# Fitting a nanobody to the helices of a bacteriocin immunity protein

The target is a bacteriocin immunity protein from Enterococcus: MSESKFVIMMNQLSVAYSDEKVAQMPKIKEMIFNAAQELEKTENTKLVGTKLCHAITLSYLETKQPFPEAVINLYYQLKHDAEIYQGIAMSTMLLPLWF

The starting binder is a nanobody of 117 residues: QVQLVESGGGLVQPGGSLRLSCAASRSNARFFAMGWYRQAPGKERESVASHFLGGATTYADSVKGRFTISRDNAKNTVYLQMNSLKPEDTAVYYCTTLELRTGEESWGQGTQVTVSS

Co-folded model of the target and the binder:
């Protein structure tokens, strides 16, 4: 059971959502909230984390806008958790190129 | 359906304090955010403070250091402690919630806060 991982991820999403700079970015707020809803419904931290990281990446590629530090922190938190679960340091090389 | 019951408003002198409370009617609802908006006569509604599921809080710049939001999850109740009140704080204060599963935003009926000598 990954109840502690569920609680940890929900808190990470909440912290990012609450950020003052994120509050000014409706699309990012929606993306984070949708992830929180899916996490509540599925309790699948690996799936939600993977999907949200993908959505963050796509949003960056579409807009080329700088992300608030809170979103960058969330992205790394989600990637760290995925790497621990899968034992793969995937996409670590991509993060410095995009932020 | 969520019903929000607000209390604690009233008339107070400048420099005074009030504590607003807002209880949500369904204890099994899971709120991603609970908070307070206010609307003064002739002005647009503005966010005052919010409390999020993970414990994070936000405040409007005009109330930072004077207002404190807190939440009792066991009672599904959010509180707004308002200190050092100014005439500019006079408004109708609305409790708001964002329910996690449905995305539903709910609003209370509003409670009047009047700061006047």
């Amino acid at each position: 059971m990954s109840e502690s991982k569920f609680v940890i991820m929900m808190n990470q999403l909440s912290v990012a959502y609450s950020d003052e700079k994120v509050a000014q970015m409706p699309k990012i707020k929606e993306m984070i909230f949708n992830a929180a809803q899916e996490l509540e419904k599925t309790e699948n931290t690996k799936l939600v984390g993977t999907k949200l990281c993908h959505a963050i990446t796509l949003s960056y590629l579409e807009t080329k806008q700088p992300f608030p530090e809170a979103v960058i922190n969330l992205y790394y938190q989600l990637k760290h958790d995925a790497e621990i679960y899968q034992g793969i340091a995937m996409s670590t090389m991509l993060l410095p190129l995009w932020f | 359906q969520v019903q929000l019951v607000e209390s604690g408003g009233g008339l107070v002198q400048p420099g005074g304090s009030l504590r607003l409370s807002c209880a949500a009617s369904r204890s099994n609802a899971r709120f991603f955010a609970m908070g307070w908006y206010r609307q003064a006569p002739g002005k647009e509604r503005e966010s005052v403070a919010s409390h999020f599921l993970g414990g994070a809080t936000t405040y409007a710049d005009s109330v930072k250091g004077r207002f404190t939001i807190s939440r009792d999850n066991a009672k599904n109740t959010v509180y707004l402690q308002m200190n050092s009140l100014k005439p500019e704080d006079t408004a109708v204060y609305y409790c708001t919630t964002l329910e996690l599963r449905t995305g539903e935003e709910s609003w209370g009926q509003g409670t009047q806060v009047t700061v006047s000598s």

The site is a helical surface where target Met10, Tyr17, Phe33 and Ala36 offer hydrophobic contact, alongside polar Asn11, Ser14, Ser18, Gln37 and Glu40. The nanobody meets it with all three binding loops: Arg30 and Phe32 in CDR1, Phe52, Leu53 and Thr58 in CDR2, and Leu98, Leu100 and Arg101 in CDR3. Numbering is sequential along each chain, and residues are the binder's unless marked as the target's.

All structures and binding outcomes here are computed, and none has been measured. Each design is built on and compared with the best so far, called the parent.

## The CDR1 and CDR2 side of the site

What does Arg30→Tyr + Leu53→Val do? Arg30 forms a salt bridge with target Glu40, and Leu53 rests on target Met10.

Result: Predicted binding is improved, and this design becomes the parent. Tyr30 touches target Glu40 without the salt bridge, and Val53 stays on target Met10. Ala56 gains contact with target Val15, while Arg101 trades its backbone hydrogen bond to target Gln37 for contact with target Glu40. The loops may settle more comfortably, though neither change can be credited alone.

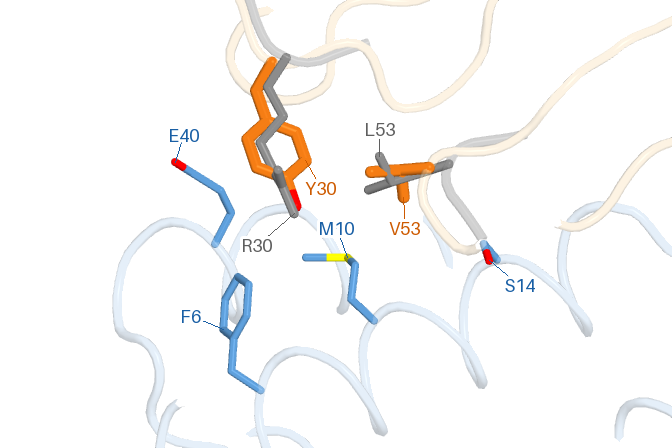
Arg30→Tyr + Leu53→Val, with old side chains gray, new ones orange, and target Phe6, Met10, Ser14 and Glu40 blue. Dashes in these pictures mark polar contacts in a single prediction; only those that persist from model to model count as bonds in the text.

What happens with Gly54→Ser + Gly103→Ser? Gly54 grazes target Asn11 and Ser14, and Gly103 skims target Phe33 and Gln37.

Result: The design ranks far lower. Ser54 hydrogen-bonds to target Ser14 and Ser103 to target Gln37, but Ala56 and Arg101 lose their recently gained packing. New hydrogen bonds may not repay the cost of shedding water or restricting a loop.

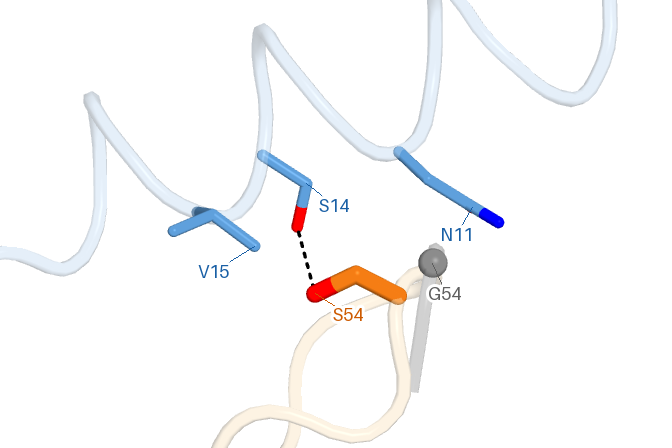
Gly54→Ser beside target Asn11, Ser14 and Val15.

## The hydrophobic surface around target Tyr17 and Phe33

How does Val53→Gln + Leu100→Pro fare? Both original residues touch target Met10. Leu100 also covers target Phe33, Ala36, Gln37 and Glu40, with a backbone hydrogen bond to that glutamine.

Result: Predicted binding is greatly reduced, and no reliable bound structure emerges. Proline constrains the backbone and lacks leucine's reach, while glutamine makes a greasy contact polar. Either could be responsible.

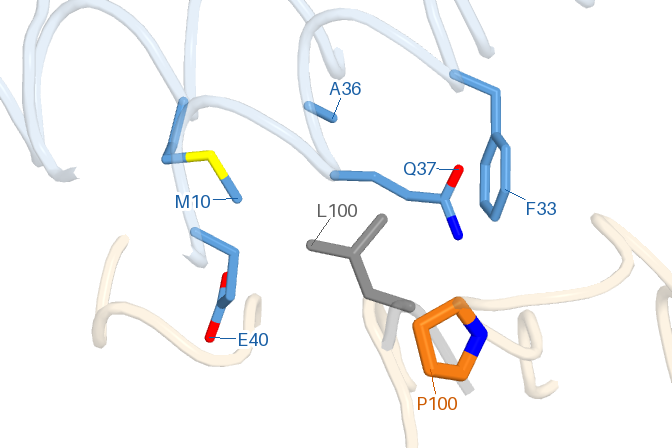
Leu100→Pro with target Met10, Phe33, Ala36, Gln37 and Glu40.

What about Phe32→Met + Ala56→Ser? Phe32 lies against target Ser14, Tyr17, Phe33 and Ala36, and Ala56 against target Val15.

Result: The predicted effect is strongly negative, leaving the nanobody's placement uncertain. A flexible chain may substitute poorly for a broad ring, and serine may suit the target's valine less than alanine does.

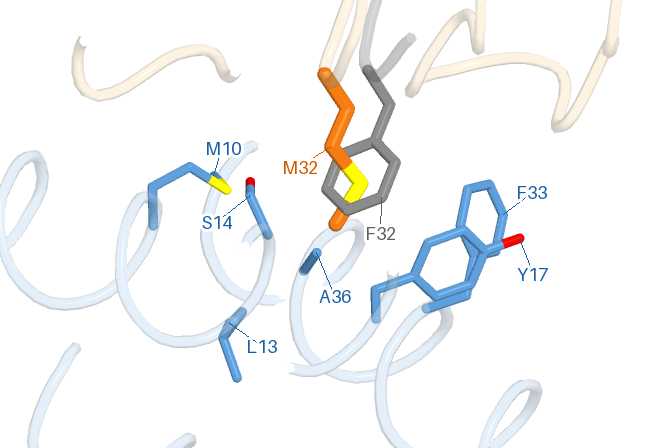
Phe32→Met among target Ser14, Tyr17, Phe33 and Ala36.

Where does Phe52→Asp + Leu98→Pro lead? Phe52 contacts target Tyr17 and Ser18, while Leu98 contacts target Tyr17 and Phe33.

Result: This pair ranks far below the parent, with no dependable binding geometry. Likely costs are a charge beside an aromatic surface and a constrained CDR3 backbone.

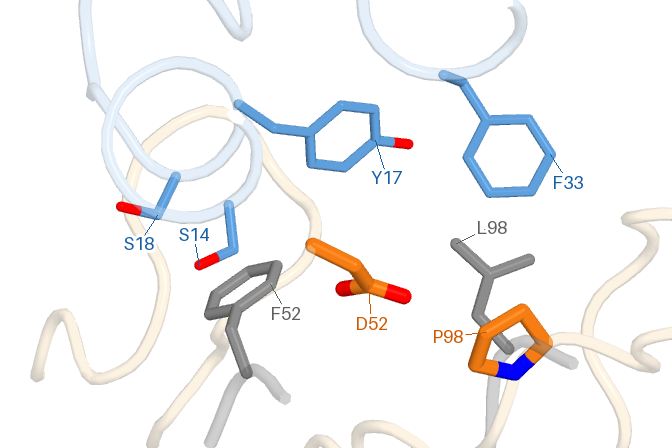
Phe52→Asp + Leu98→Pro overlaid on the parent's pose, with target Tyr17, Ser18 and Phe33.

What follows from Phe52→Ser + Ala56→Leu? In the parent, Phe52 meets target Tyr17 and Ser18, and Ala56 meets target Val15.

Result: The modelled interface deteriorates sharply. Ser52 hydrogen-bonds to target Asn11. Leu56 touches target Asn11 and Val15, adding a backbone hydrogen bond to the former. These gains apparently cannot replace the ring's packing.

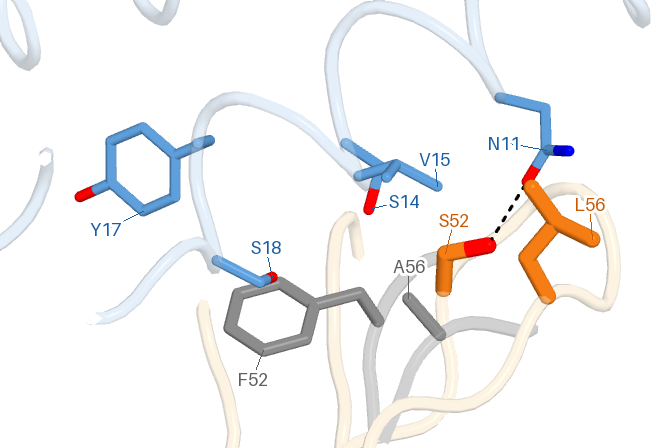
Phe52→Ser + Ala56→Leu near target Asn11, Val15, Tyr17 and Ser18.

How does the site respond to Phe32→Ile + Leu98→Glu? Both original side chains press against target Tyr17 and Phe33, with Phe32 also reaching target Ser14 and Ala36.

Result: The design is predicted to bind more weakly. Ile32 retains only target Tyr17. Glu98 keeps leucine's partners and adds a hydrogen bond to that tyrosine, so the cost plausibly lies in lost coverage at position 32 or a partly buried charge.

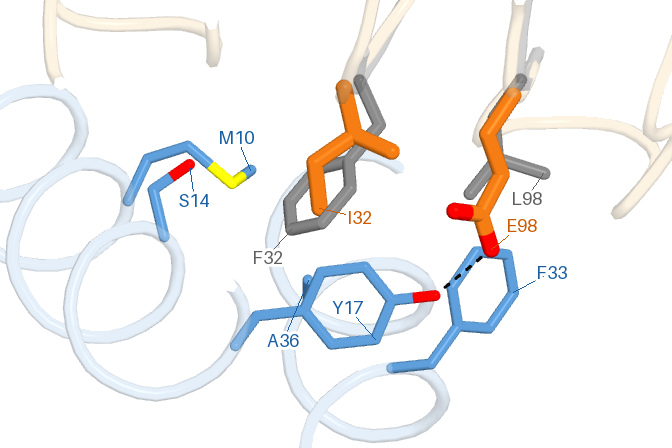
Phe32→Ile + Leu98→Glu with target Ser14, Tyr17, Phe33 and Ala36.

What is the effect of Phe52→Leu + Leu98→Met? Phe52 lies on target Tyr17 and Ser18, and Leu98 on target Tyr17 and Phe33.

Result: Predicted binding is reduced. Leu52 shifts to target Ser14 and Val15, Met98 keeps only target Phe33, and Ala56 loses target Val15. Neither new side chain packs against the target's tyrosine, suggesting that shape matters as well as hydrophobicity.

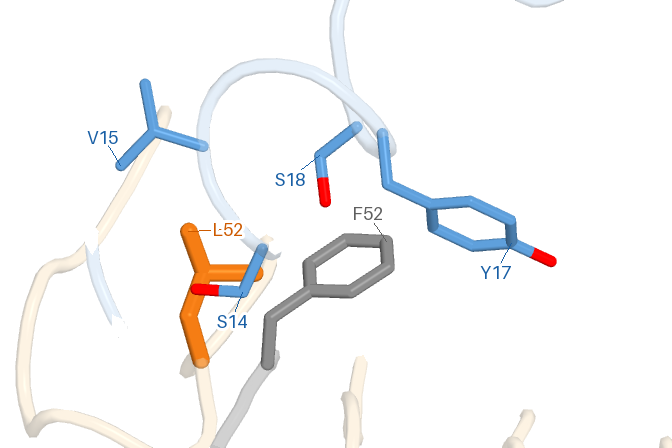
Phe52→Leu beside target Ser14, Val15, Tyr17 and Ser18.

How does Phe32→Asn + Leu100→Ser compare? Phe32 and Leu100 share target Phe33 and Ala36 among their partners.

Result: It ranks much lower, and the complex cannot be modelled with confidence. Small polar side chains probably leave this hydrophobic patch poorly covered.

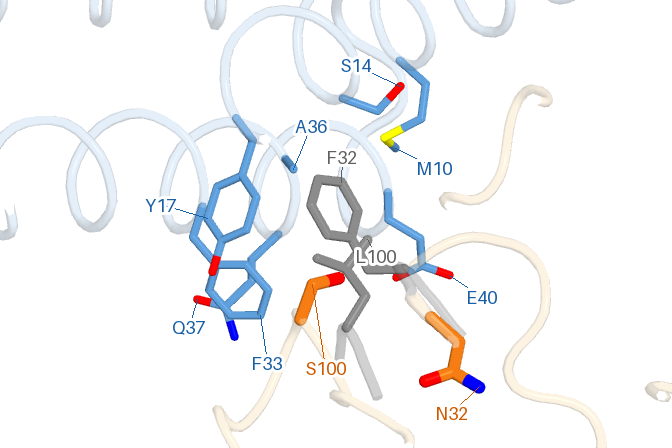
Phe32→Asn + Leu100→Ser overlaid on the parent's pose, with target Tyr17, Phe33, Ala36 and Gln37.

What comes of Phe32→Ile + Glu99→Ser? Phe32 spans target Ser14, Tyr17, Phe33 and Ala36, whereas Glu99 only brushes target Phe33.

Result: Predicted binding falls steeply, with no trustworthy pose. Ile32 fares less badly when paired with Glu98, so the accompanying change seems to matter, though Glu99's slight contact does not explain why.

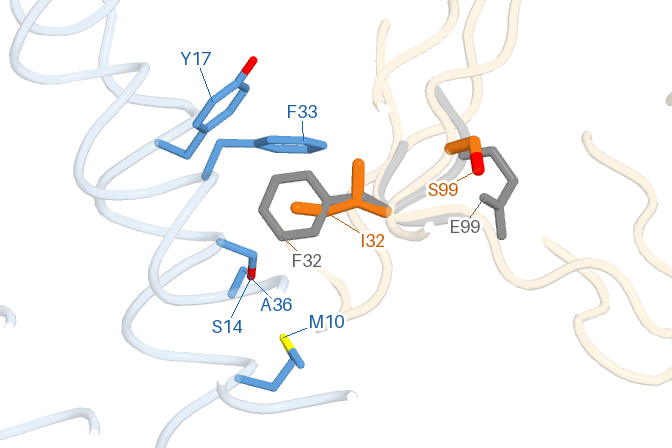
Phe32→Ile + Glu99→Ser overlaid on the parent's pose, with target Tyr17, Phe33 and Ala36.

What does Phe52→Glu + Val53→Phe bring? Phe52 sits against target Tyr17 and Ser18, and Val53 against target Met10.

Result: The design is predicted to bind far more weakly, and its position on the target is unresolved. Charge at 52, bulk at 53, or both may disrupt the fit of CDR2.

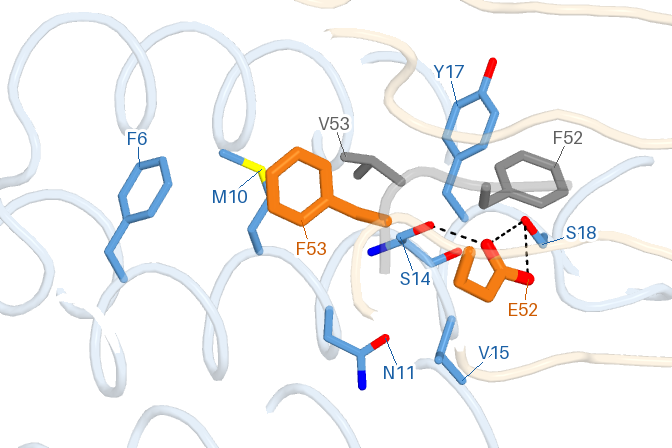
Phe52→Glu + Val53→Phe near target Met10, Tyr17 and Ser18.

How about Phe32→Met + Glu99→Leu? Phe32 covers target Ser14, Tyr17, Phe33 and Ala36, while Glu99 hardly reaches target Phe33.

Result: The predicted effect is negative. Met32 keeps only target Tyr17 and Phe33, and Leu99 remains peripheral. Ala56 loses target Val15, and Arg101 loses its packing and salt bridge with target Glu40. The changes appear to give up more contact than they create.

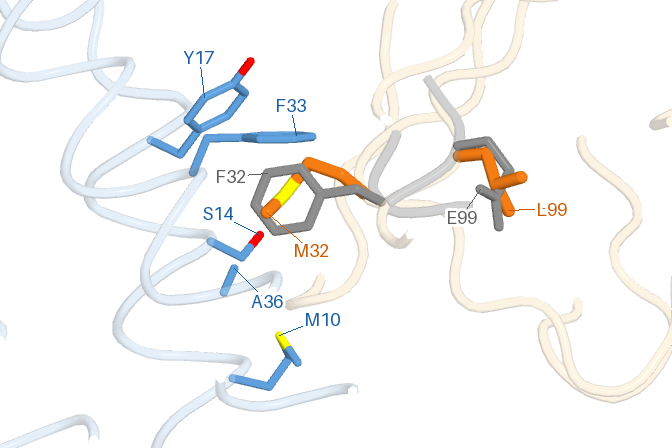
Phe32→Met + Glu99→Leu with target Ser14, Tyr17, Phe33 and Ala36.

Where does Phe52→Leu + Leu98→Phe rank? Both original residues touch target Tyr17, with Phe52 also on target Ser18 and Leu98 on target Phe33.

Result: It ranks far lower and yields no convincing complex. Only position 98 separates it from the Leu52 and Met98 design, so phenylalanine is less favorable than methionine in that setting, perhaps because a rigid ring crowds the target's aromatics.

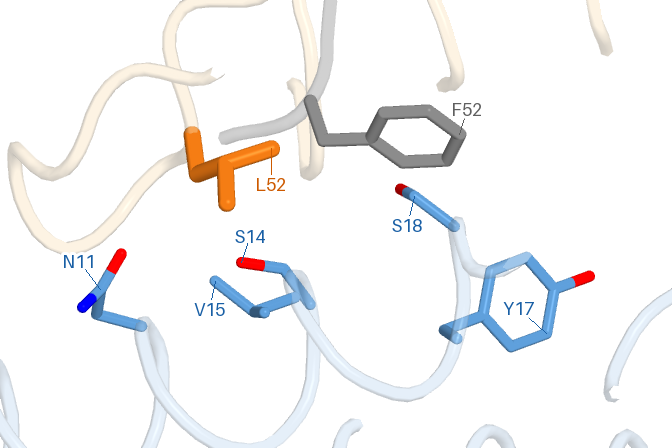
Phe52→Leu among target Ser14, Val15, Tyr17 and Ser18.

What do the larger side chains of Phe32→Trp + Leu100→Tyr do? Phe32 and Leu100 both rest on the patch around target Phe33 and Ala36.

Result: Predicted binding is much reduced, with no reliable placement. The bigger rings may overfill the space around this shared patch.

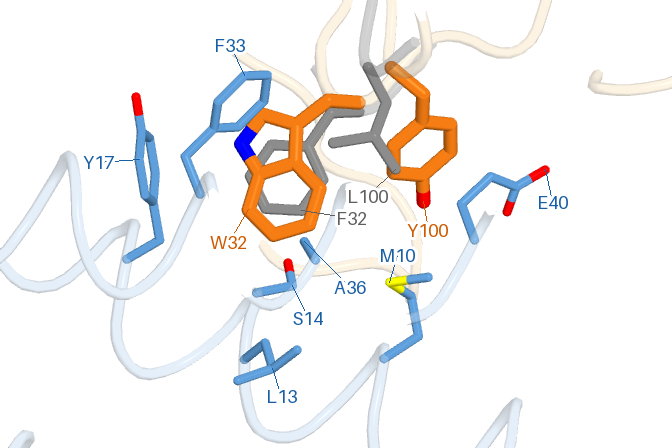
Phe32→Trp + Leu100→Tyr with target Met10, Tyr17, Phe33, Ala36 and Glu40.

## The CDR2 turn and the neighboring loops

What happens with Tyr30→Arg + Gly54→Ala? Tyr30 leans on target Glu40, and Gly54 makes only glancing contact with target Asn11 and Ser14.

Result: The modelled interface improves, and this design becomes the parent. Arg30 restores its salt bridge to target Glu40. Ala54 nestles against target Val7 and Met10, both Ala54 and Ala56 form backbone hydrogen bonds to target Asn11, and Arg101 regains its bond to target Gln37.

Some packing is lost: Phe52 with target Tyr17, Ala56 with target Val15, and Leu100 with target Met10. The added methyl group may seat the turn better against the helix, but its effect cannot be separated from that of Arg30.

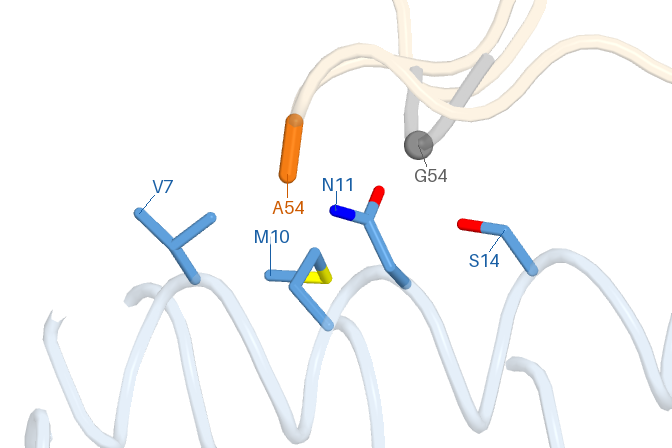
Gly54→Ala beside target Val7, Met10, Asn11 and Ser14.

How does Gly55→Ile + Leu100→Trp fare? Gly55 grazes target Asn11. Leu100 contacts target Phe33, Ala36, Gln37 and Glu40, retaining its backbone hydrogen bond.

Result: The predicted effect is strongly negative, and the bound arrangement is uncertain. Tryptophan may be too bulky, and branched isoleucine may strain the turn.

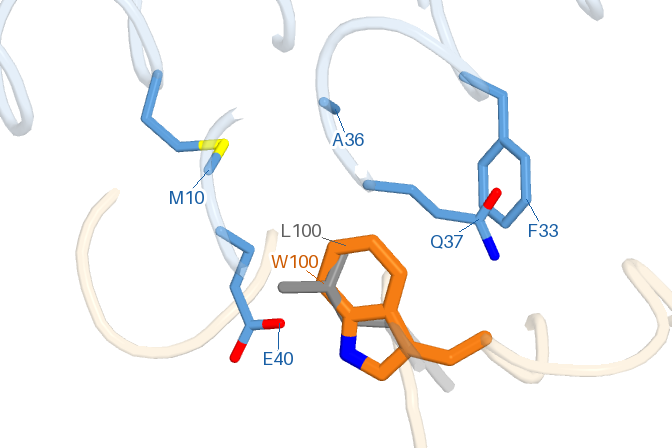
Leu100→Trp with target Phe33, Ala36, Gln37 and Glu40.

And what of Gly55→Gln + Leu100→Ala? Again, Gly55 skims target Asn11 and Leu100 covers target Phe33, Ala36, Gln37 and Glu40.

Result: This design ranks far lower, without a dependable pose. Alanine probably cannot fill leucine's space, and losing glycine's backbone freedom may add to the cost.

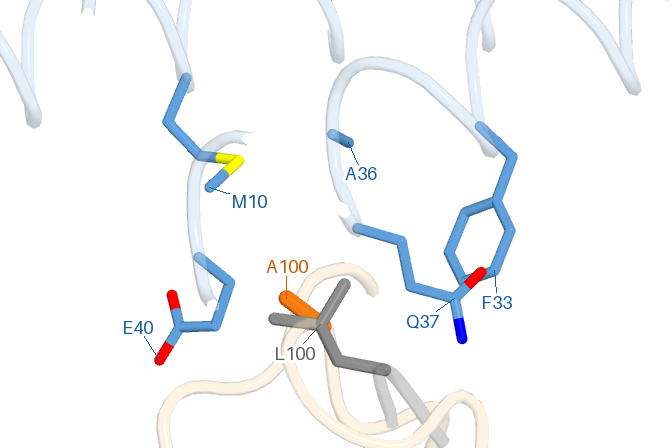
Leu100→Ala with target Phe33, Ala36, Gln37 and Glu40.

What follows from Phe32→Val + Gly103→Ala? Phe32 now touches target Met10, Ser14, Tyr17, Phe33 and Ala36, while Gly103 lies at the fringe of target Phe33 and Gln37.

Result: The nanobody is predicted to bind much more weakly and cannot be placed reliably. Valine is probably too short to span the ring's partners, though Ala103 may contribute.

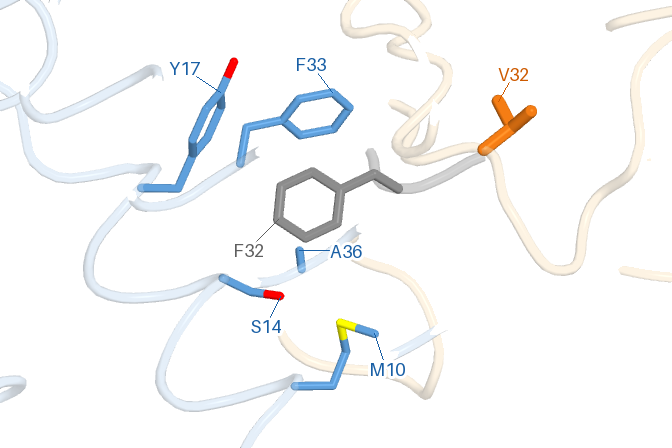
Phe32→Val overlaid on the parent's pose, with target Met10, Ser14, Tyr17, Phe33 and Ala36.

How does the turn respond to Ala54→Thr + Gly55→Val? Ala54 touches target Val7 and Met10 and makes a backbone hydrogen bond to target Asn11, which Gly55 only brushes.

Result: The modelled interface deteriorates greatly. Thr54 touches target Met10 and hydrogen-bonds to target Asn11, but loses target Val7. Val55 finds no steady partner, and Ala56 loses its backbone bond to target Asn11. Adjacent branched side chains may distort the turn.

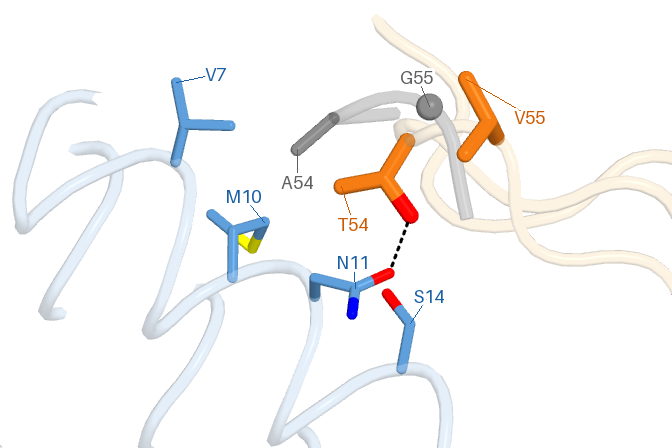
Ala54→Thr + Gly55→Val beside target Val7, Met10, Asn11 and Ser14.

## The interface as a whole

The best design overall is the one produced by Tyr30→Arg + Gly54→Ala: QVQLVESGGGLVQPGGSLRLSCAASRSNARFFAMGWYRQAPGKERESVASHFVAGATTYADSVKGRFTISRDNAKNTVYLQMNSLKPEDTAVYYCTTLELRTGEESWGQGTQVTVSS

With arginine back at position 30, it differs from the start only by Leu53→Val + Gly54→Ala. It ranks far higher than the starting nanobody, and its interface is predicted with moderate confidence.

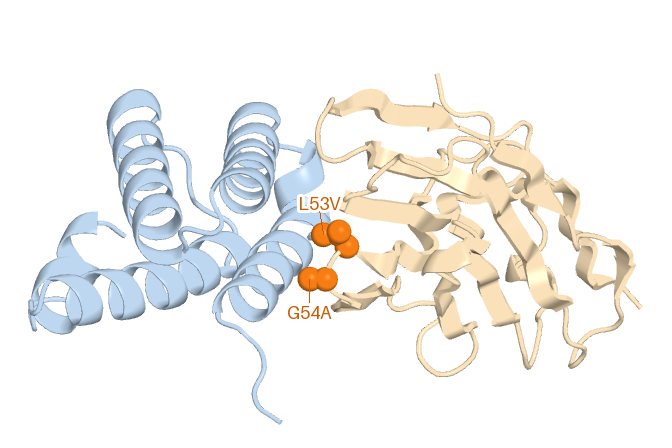
The final complex, with the target pale blue, the binder pale orange, and the side chains from Leu53→Val + Gly54→Ala as orange spheres.

The predictions favor closely fitted hydrophobic side chains over target Tyr17, Phe33 and Ala36: a phenyl ring at binder position 32 and leucines at 98 and 100. Nearby, Phe52 covers target Ser14 and Ser18. Every design replacing one of these four ranks lower, although each carries a second change.

In CDR2, the favored arrangement is compact: Val53 and Ala54 against target Met10, glycine at 55, and backbone hydrogen bonds from Ala54 and Ala56 to target Asn11. On the polar side, Arg30 and Arg101 pair with target Glu40, though tyrosine also appears workable at 30, and Leu100 and Arg101 make backbone hydrogen bonds to target Gln37.

The predictions argue against putting polar residues, charges, prolines or larger rings at the main hydrophobic positions, shrinking those side chains, or crowding the CDR2 turn. In these models, extra side-chain hydrogen bonds do not make up for lost packing.